The target is a DUF1573 domain-containing protein from a Saprospiraceae bacterium: MKNLGPVLTCTLIMPLFLAFTSPLPVHFDKAEHDFGIIAQGIPQKAVFILKNTSDQPLILKRVKGSCGCTATSHTQEPIVPGASTEIEATYNAKSIGSFTKTISVHTNLQDEPFVLTIKGTVKPAE

The starting binder is an antibody Fv: VH: QVQLQESGPGLVAPSQSLSITCTVSGFSLTSDNINWVRQPPGKGLEWLGMILANGRTRYNSALKSRLSISKDNSKSQVFLKMNSLHTDDTARYYCARTWKAVLLYWGQGTTVTVSS VL: DIVLTQSPASLSASVGETVTITCRASGNVLSLLAWYQQKQGKSPQLLVYYASKLLDGVPSRFSGSGSGTQYSLKINSLQPDDFGSYYCQHSLVPSTFGGGTKLEIK

Modelled complex:
Amino acid sequence: MKNLGPVLTCTLIMPLFLAFTSPLPVHFDKAEHDFGIIAQGIPQKAVFILKNTSDQPLILKRVKGSCGCTATSHTQEPIVPGASTEIEATYNAKSIGSFTKTISVHTNLQDEPFVLTIKGTVKPAE
Amino acid sequence: QVQLQESGPGLVAPSQSLSITCTVSGFSLTSDNINWVRQPPGKGLEWLGMILANGRTRYNSALKSRLSISKDNSKSQVFLKMNSLHTDDTARYYCARTWKAVLLYWGQGTTVTVSS
Amino acid sequence: DIVLTQSPASLSASVGETVTITCRASGNVLSLLAWYQQKQGKSPQLLVYYASKLLDGVPSRFSGSGSGTQYSLKINSLQPDDFGSYYCQHSLVPSTFGGGTKLEIK
């Protein structure tokens, strides 16, 4: 039996990519809530669960919807490391059609806000 | 009810290591953070560090190279170790549980004297 | 690290007087500031948390105020039981205490 074919070994040494990801300082149960098809004029509520995964106390400085059509509710108390809180967003559903709205969550843990999304389609209430 | 109690060696020689145990009851170490604080005789309070519910640790920047905090959740115990002792490490050592980002629940403290 | 500078370091006052102790932070502590009282030979006891919230059971003659880098503890109508040392602490990590204020009776 004959082994033929010298193989030119090109040793391409690829650097081991140490994919370092800074741990996020918080964890949301979801980044997006889809209401699906909803009736005009009937407000809809989404609840986002926020866990403080950092070593620092978490302060919710400001939680703001992208429009006046979305009302928000959040705690004024610090969230200790490892604890969770709820952020509520209520969509008023006054405008017919598809919507995508954001909620900006401003904290002490980073300069950039965390962004949550609500979406759906408003149909006439008939 | 929440309780914390420190137990330590009392007297330790310089250059040796200090080990203190904080035994807790009335809460779980898997849900709460524990801090260590010391107070030299006649002086103020000094934060030493903390161990989080998830086991991560943070330390006083000036003492970080000599400190180690660990715990055994099943025994409800938190451990403080300090290496390379000096006489100015003589202090009363406290463990304390976090409540609303502050220290509400304190142990009685245990005095450690570092002397030849 | 954030340094807390407490003033005054010591204070003599008479029963019935009103005193104010200050705590200045080298950076914004986001109202994560607590006040503790410590009696000789005892563990520290929490008085005020989140800058201005009074712990249940603490007499209403104690009050905390401030935000950002400037905080105060006020004690109205001092009582004999108010003797001892007072410490501020911020809860950012790493945490630090102020240097303390020793309150003595005249």

The site is mostly loops, chiefly the target's Asp55 to Ile59 and Gln76 to Pro81, where acidic side chains sit among prolines. Binder residues are marked HC (heavy chain) or LC (light chain), and unmarked residues belong to the target. Numbering runs sequentially along each chain. Every complex here is a computed model, so the outcomes are predictions rather than measurements.

Problem: What does HC Leu52Lys/Arg56Thr do in CDR-H2?

Solution: Computed binding goes down sharply. In the starting design, HC Leu52 rests against Asp55 and Pro81, while HC Arg56 forms a salt bridge with Asp55. The variant cannot be placed reliably on the target, and either mutation could be responsible.

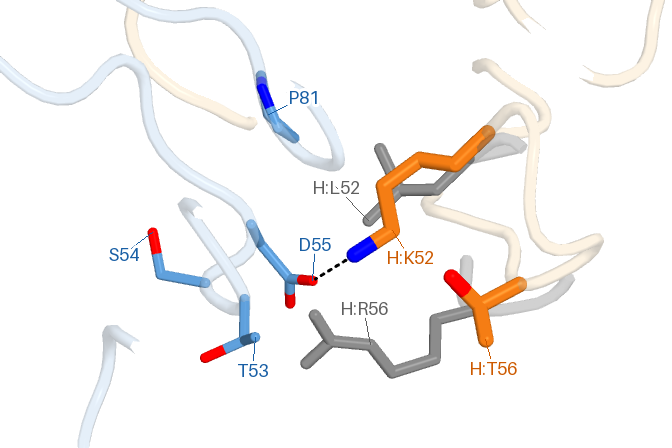
HC Leu52Lys/Arg56Thr near Asp55 and Pro81, with old side chains gray, new ones orange and target residues blue. These views use one predicted model apiece and draw its polar contacts as dashes; some don't hold up in repeat predictions, and the text doesn't count them.

Problem: How does LC Leu32Trp fare in CDR-L1?

Solution: It is a far poorer predicted binder. The leucine nestles against Pro57, Ile59 and Pro78, whereas tryptophan yields no dependable complex. The double ring may be too bulky for this nonpolar patch.

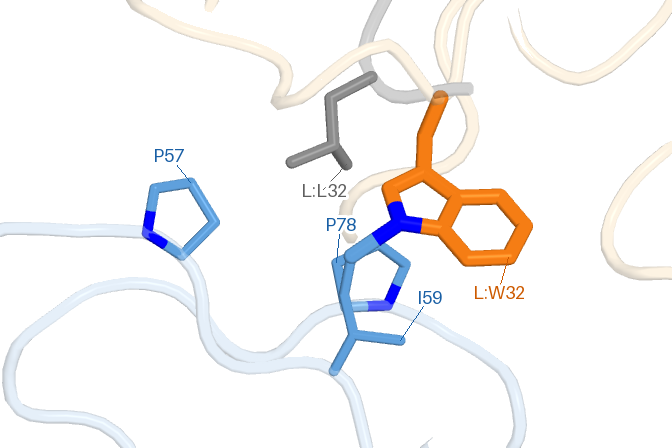
LC Leu32Trp with Pro57, Ile59 and Pro78.

Problem: What about HC Leu52Glu?

Solution: It is predicted to weaken binding greatly, and its position on the target becomes uncertain. Glutamate puts a negative charge where leucine met Asp55 and Pro81, so repulsion from the aspartate is a plausible cause.

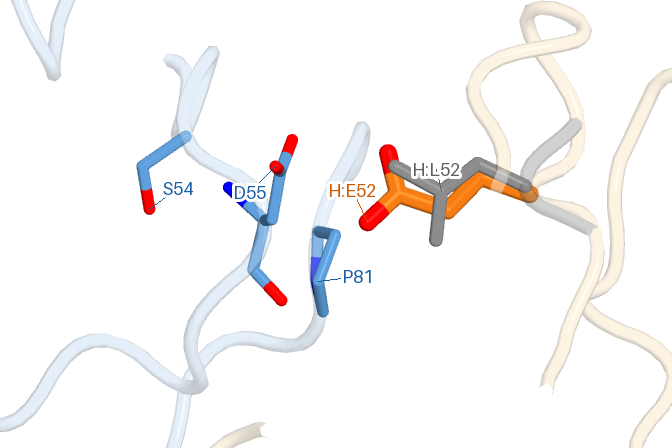
HC Leu52Glu laid onto the earlier design's pose, beside Asp55 and Pro81.

Problem: What happens with LC Leu32Tyr/Tyr50Leu, spanning CDR-L1 and CDR-L2?

Solution: This variant is expected to be a much weaker binder. Both original residues touch Pro78, and their replacements give no trustworthy arrangement. Another large ring at LC 32 is a suspect, though the pair cannot settle that.

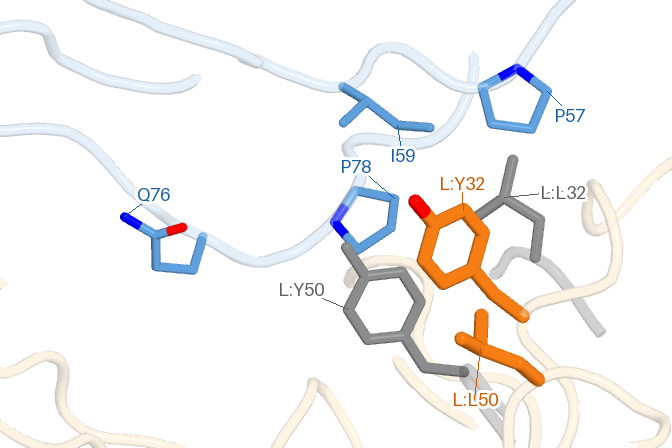
LC Leu32Tyr/Tyr50Leu with Pro57, Ile59, Gln76 and Pro78.

Problem: How does HC Leu52Asn/LC Val93Leu compare?

Solution: Computed binding goes down steeply. LC Val93, in CDR-L3, lies against Gln56 and hydrogen-bonds to it through its own backbone. The variant enlarges that residue and makes HC 52 polar, but its modelled complex is too uncertain to show which matters.

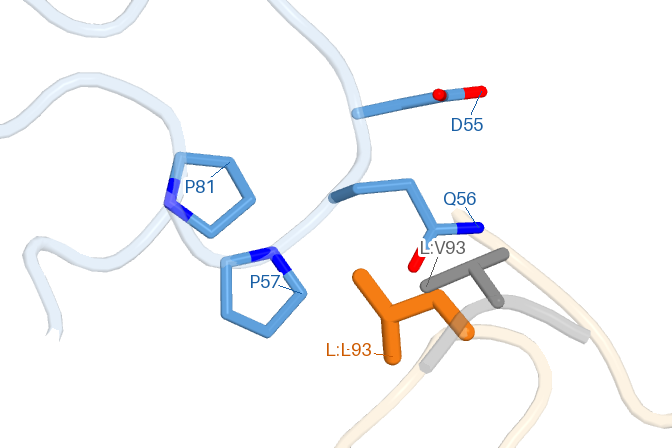
LC Val93Leu near Gln56 and Pro57.

Problem: What does LC Leu92Arg do in CDR-L3?

Solution: Predicted binding is essentially unchanged. Both side chains only graze Gln56 and Pro57. A hydrogen bond appears elsewhere, from HC Asn33 to the Pro81 backbone, without evident benefit.

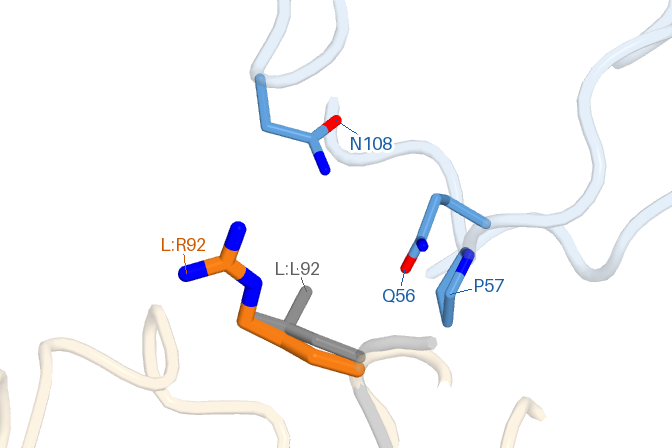
LC Leu92Arg with Gln56, Pro57 and Asn108.

Problem: What comes of HC Arg58Gly/LC Leu30Ser?

Solution: The pair is predicted to weaken binding. HC Arg58, in CDR-H2, forms a salt bridge with Asp55, and LC Leu30, in CDR-L1, leans on Asn108. The new geometry is unclear, but glycine cannot form that bridge and serine offers less packing surface, so either may contribute.

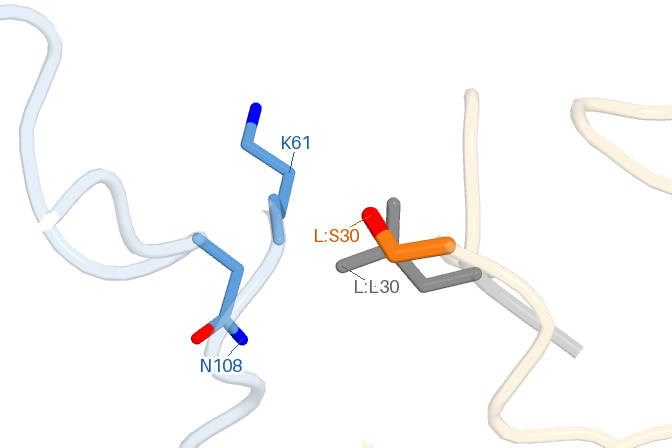
LC Leu30Ser with Lys61 and Asn108.

Problem: How does HC Ala53Lys fare in CDR-H2?

Solution: Computed binding stays about level. Alanine has no consistent target contact, while lysine reaches Gly82, a touch that apparently adds little.

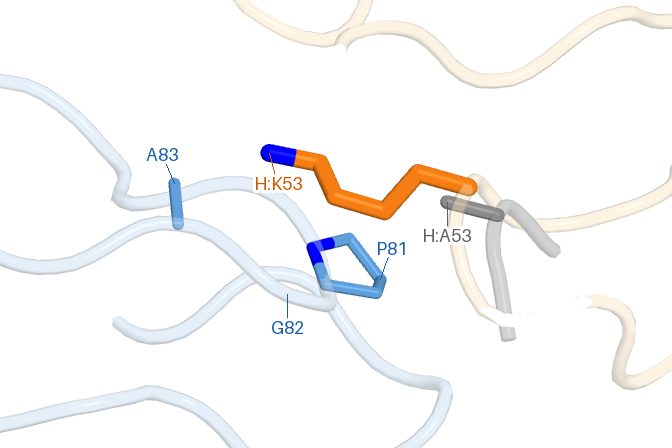
HC Ala53Lys beside Pro81, Gly82 and Ala83.

Problem: And LC Ser91Glu, in CDR-L3?

Solution: The prediction hardly moves, so the starting design remains the running best. Serine and glutamate alike only brush Pro57, which offers no charge to pair with.

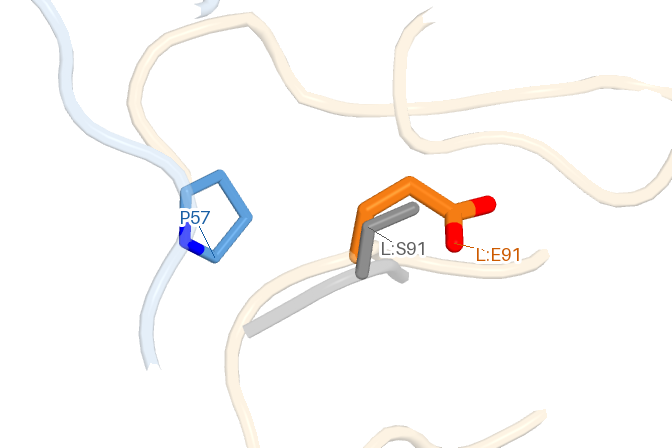
LC Ser91Glu beside Pro57.

Problem: What happens with HC Asn33His/LC Leu30Asp, in CDR-H1 and CDR-L1?

Solution: This is a far better predicted binder and becomes the running best. Where asparagine only skimmed Pro81, HC His33 presses against it and hydrogen-bonds to its backbone. LC Asp30 keeps the Asn108 contact and adds a salt bridge to Lys61, on a target strand, which leucine could not make. Elsewhere, Glu77 gains a hydrogen bond from LC Tyr49 and contact with LC Lys53. This variant alone cannot divide the credit.

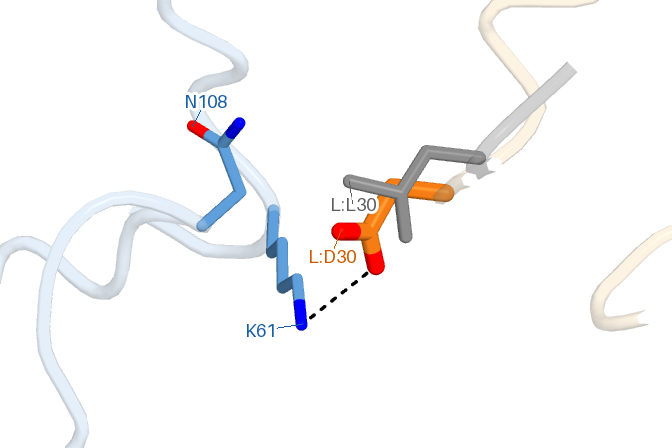
LC Leu30Asp with Lys61 and Asn108.

Problem: What does LC Asp30Phe do to this new design?

Solution: Computed binding goes down. Phenylalanine still meets Asn108 but loses the Lys61 salt bridge, and LC Tyr49 and LC Lys53 let go of Glu77. Since leucine also packed here, the negative charge seems to be what sets aspartate apart.

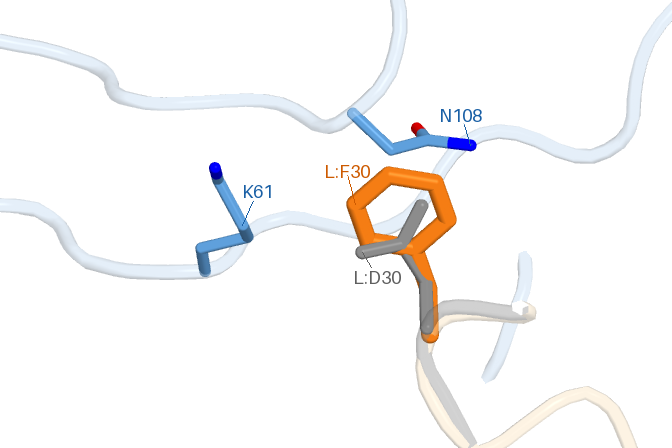
LC Asp30Phe with Lys61 and Asn108.

Problem: How does HC Arg56Lys/LC Leu32Tyr compare with the running best?

Solution: It is expected to be a far weaker binder, and no reliable complex emerges. Lysine keeps the charge that paired with Asp55, though with different reach, while tyrosine replaces the leucine against Pro57, Ile59 and Pro78. Every aromatic tried at LC 32 accompanies a large drop, suggesting crowding, but the lysine may share the blame.

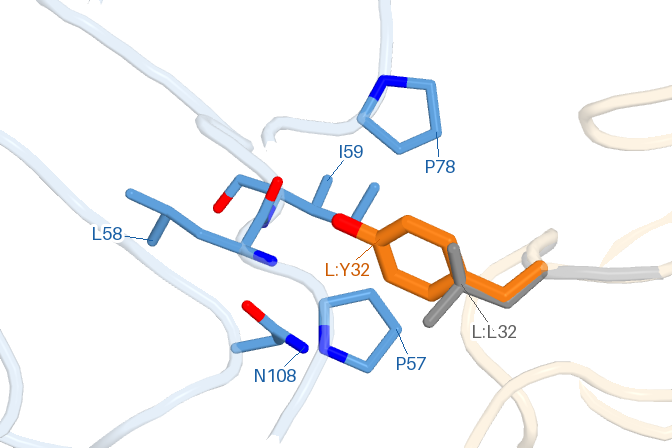
LC Leu32Tyr laid onto the earlier design's pose, near Pro57, Ile59 and Pro78.

Problem: What about HC Leu52Pro?

Solution: The result is a poorer predicted binder. Leucine's contacts with Asp55 and Pro81 vanish, and nothing lasting replaces them. Proline probably lacks the reach and may also constrain the loop.

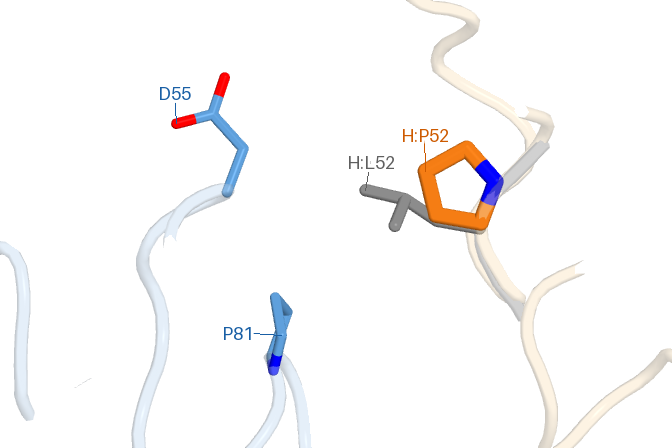
HC Leu52Pro with Asp55 and Pro81.

Problem: What comes of HC His33Ala?

Solution: Predicted binding holds about steady, and the running best keeps its histidine. Alanine gives up both the packing and the hydrogen bond at Pro81 at little apparent cost, which points to LC Asp30 as the main source of the earlier gain.

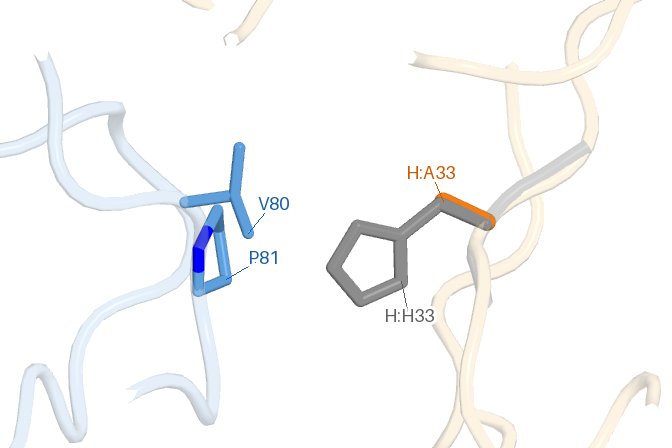
HC His33Ala with Val80 and Pro81.

Problem: How does HC Leu52Tyr fare?

Solution: It is predicted to strengthen binding and is carried forward. Tyrosine preserves leucine's packing against Asp55 and Pro81 and adds a hydrogen bond to the Asp55 backbone. It likely suits this spot by combining a broad nonpolar face with an uncharged polar tip.

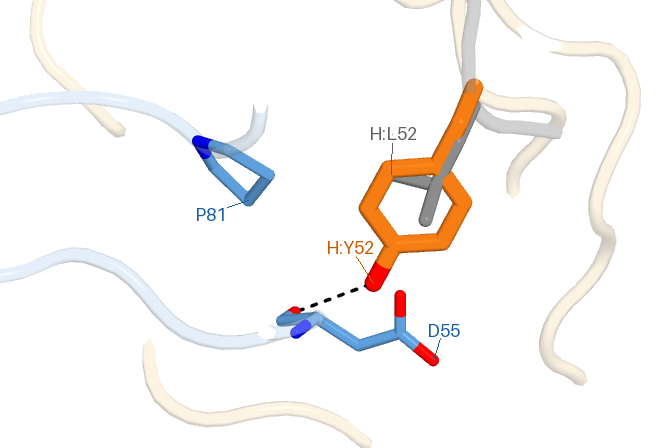
HC Leu52Tyr with Asp55 and Pro81.

Problem: What does LC Tyr50Leu do as a single mutation?

Solution: Computed binding goes up, making this the running best. Tyrosine was touching Ile59 and Pro78, and leucine keeps only Pro78. Meanwhile HC Ala101, in CDR-H3, reaches Pro78, LC Lys53 turns its Glu77 contact into a salt bridge, and LC Tyr49 loses its hydrogen bond to Glu77. The smaller side chain may let its neighbours settle more favorably. The result also implicates LC Leu32Tyr in the earlier drop when the two were paired, although the background differed.

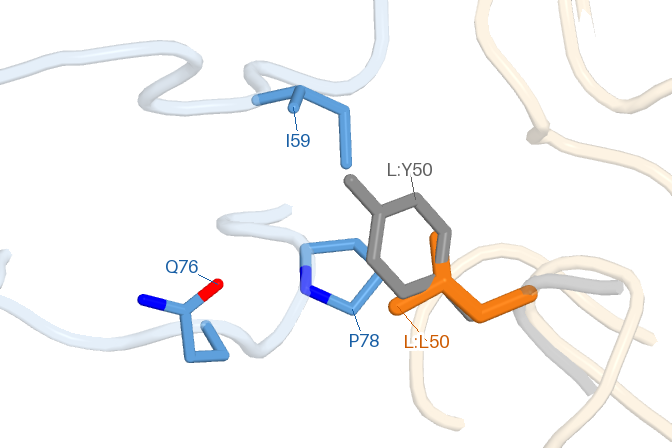
LC Tyr50Leu with Ile59, Gln76 and Pro78.

The overall best carries HC Asn33His/Leu52Tyr and LC Leu30Asp/Tyr50Leu, and is a far better predicted binder than the start, with a confidently modelled interface: VH: QVQLQESGPGLVAPSQSLSITCTVSGFSLTSDHINWVRQPPGKGLEWLGMIYANGRTRYNSALKSRLSISKDNSKSQVFLKMNSLHTDDTARYYCARTWKAVLLYWGQGTTVTVSS VL: DIVLTQSPASLSASVGETVTITCRASGNVDSLLAWYQQKQGKSPQLLVYLASKLLDGVPSRFSGSGSGTQYSLKINSLQPDDFGSYYCQHSLVPSTFGGGTKLEIK

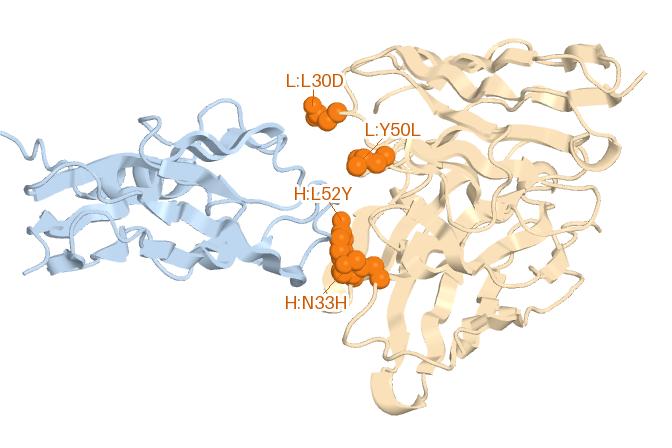
The final complex, with the target pale blue, the binder pale orange and side chains that differ from the start as orange spheres.

For this target, the predictions favor complementary charges around a compact nonpolar core. An acid at LC 30 pairs with Lys61, HC Arg58 pairs with Asp55, and HC Lys100 and LC Lys53 both pair with Glu77. The starting bridge from HC Arg56 is absent from the final interface. LC Leu32, LC Leu50 and HC Ala101 cover Pro57, Ile59 and Pro78 with modest aliphatic side chains, while LC Val93 holds Gln56. HC 52 does best with tyrosine, which both packs and hydrogen-bonds.

The predictions argue against aromatics at LC 32, glutamate or proline at HC 52, and trading the LC 30 acid for a hydrophobic residue. Lysine and asparagine at HC 52 are also suspect, though tested only in pairs. The single mutations tried at HC 33, HC 53, LC 91 and LC 92 make little difference, so gaining or losing a modelled contact does not always change expected binding.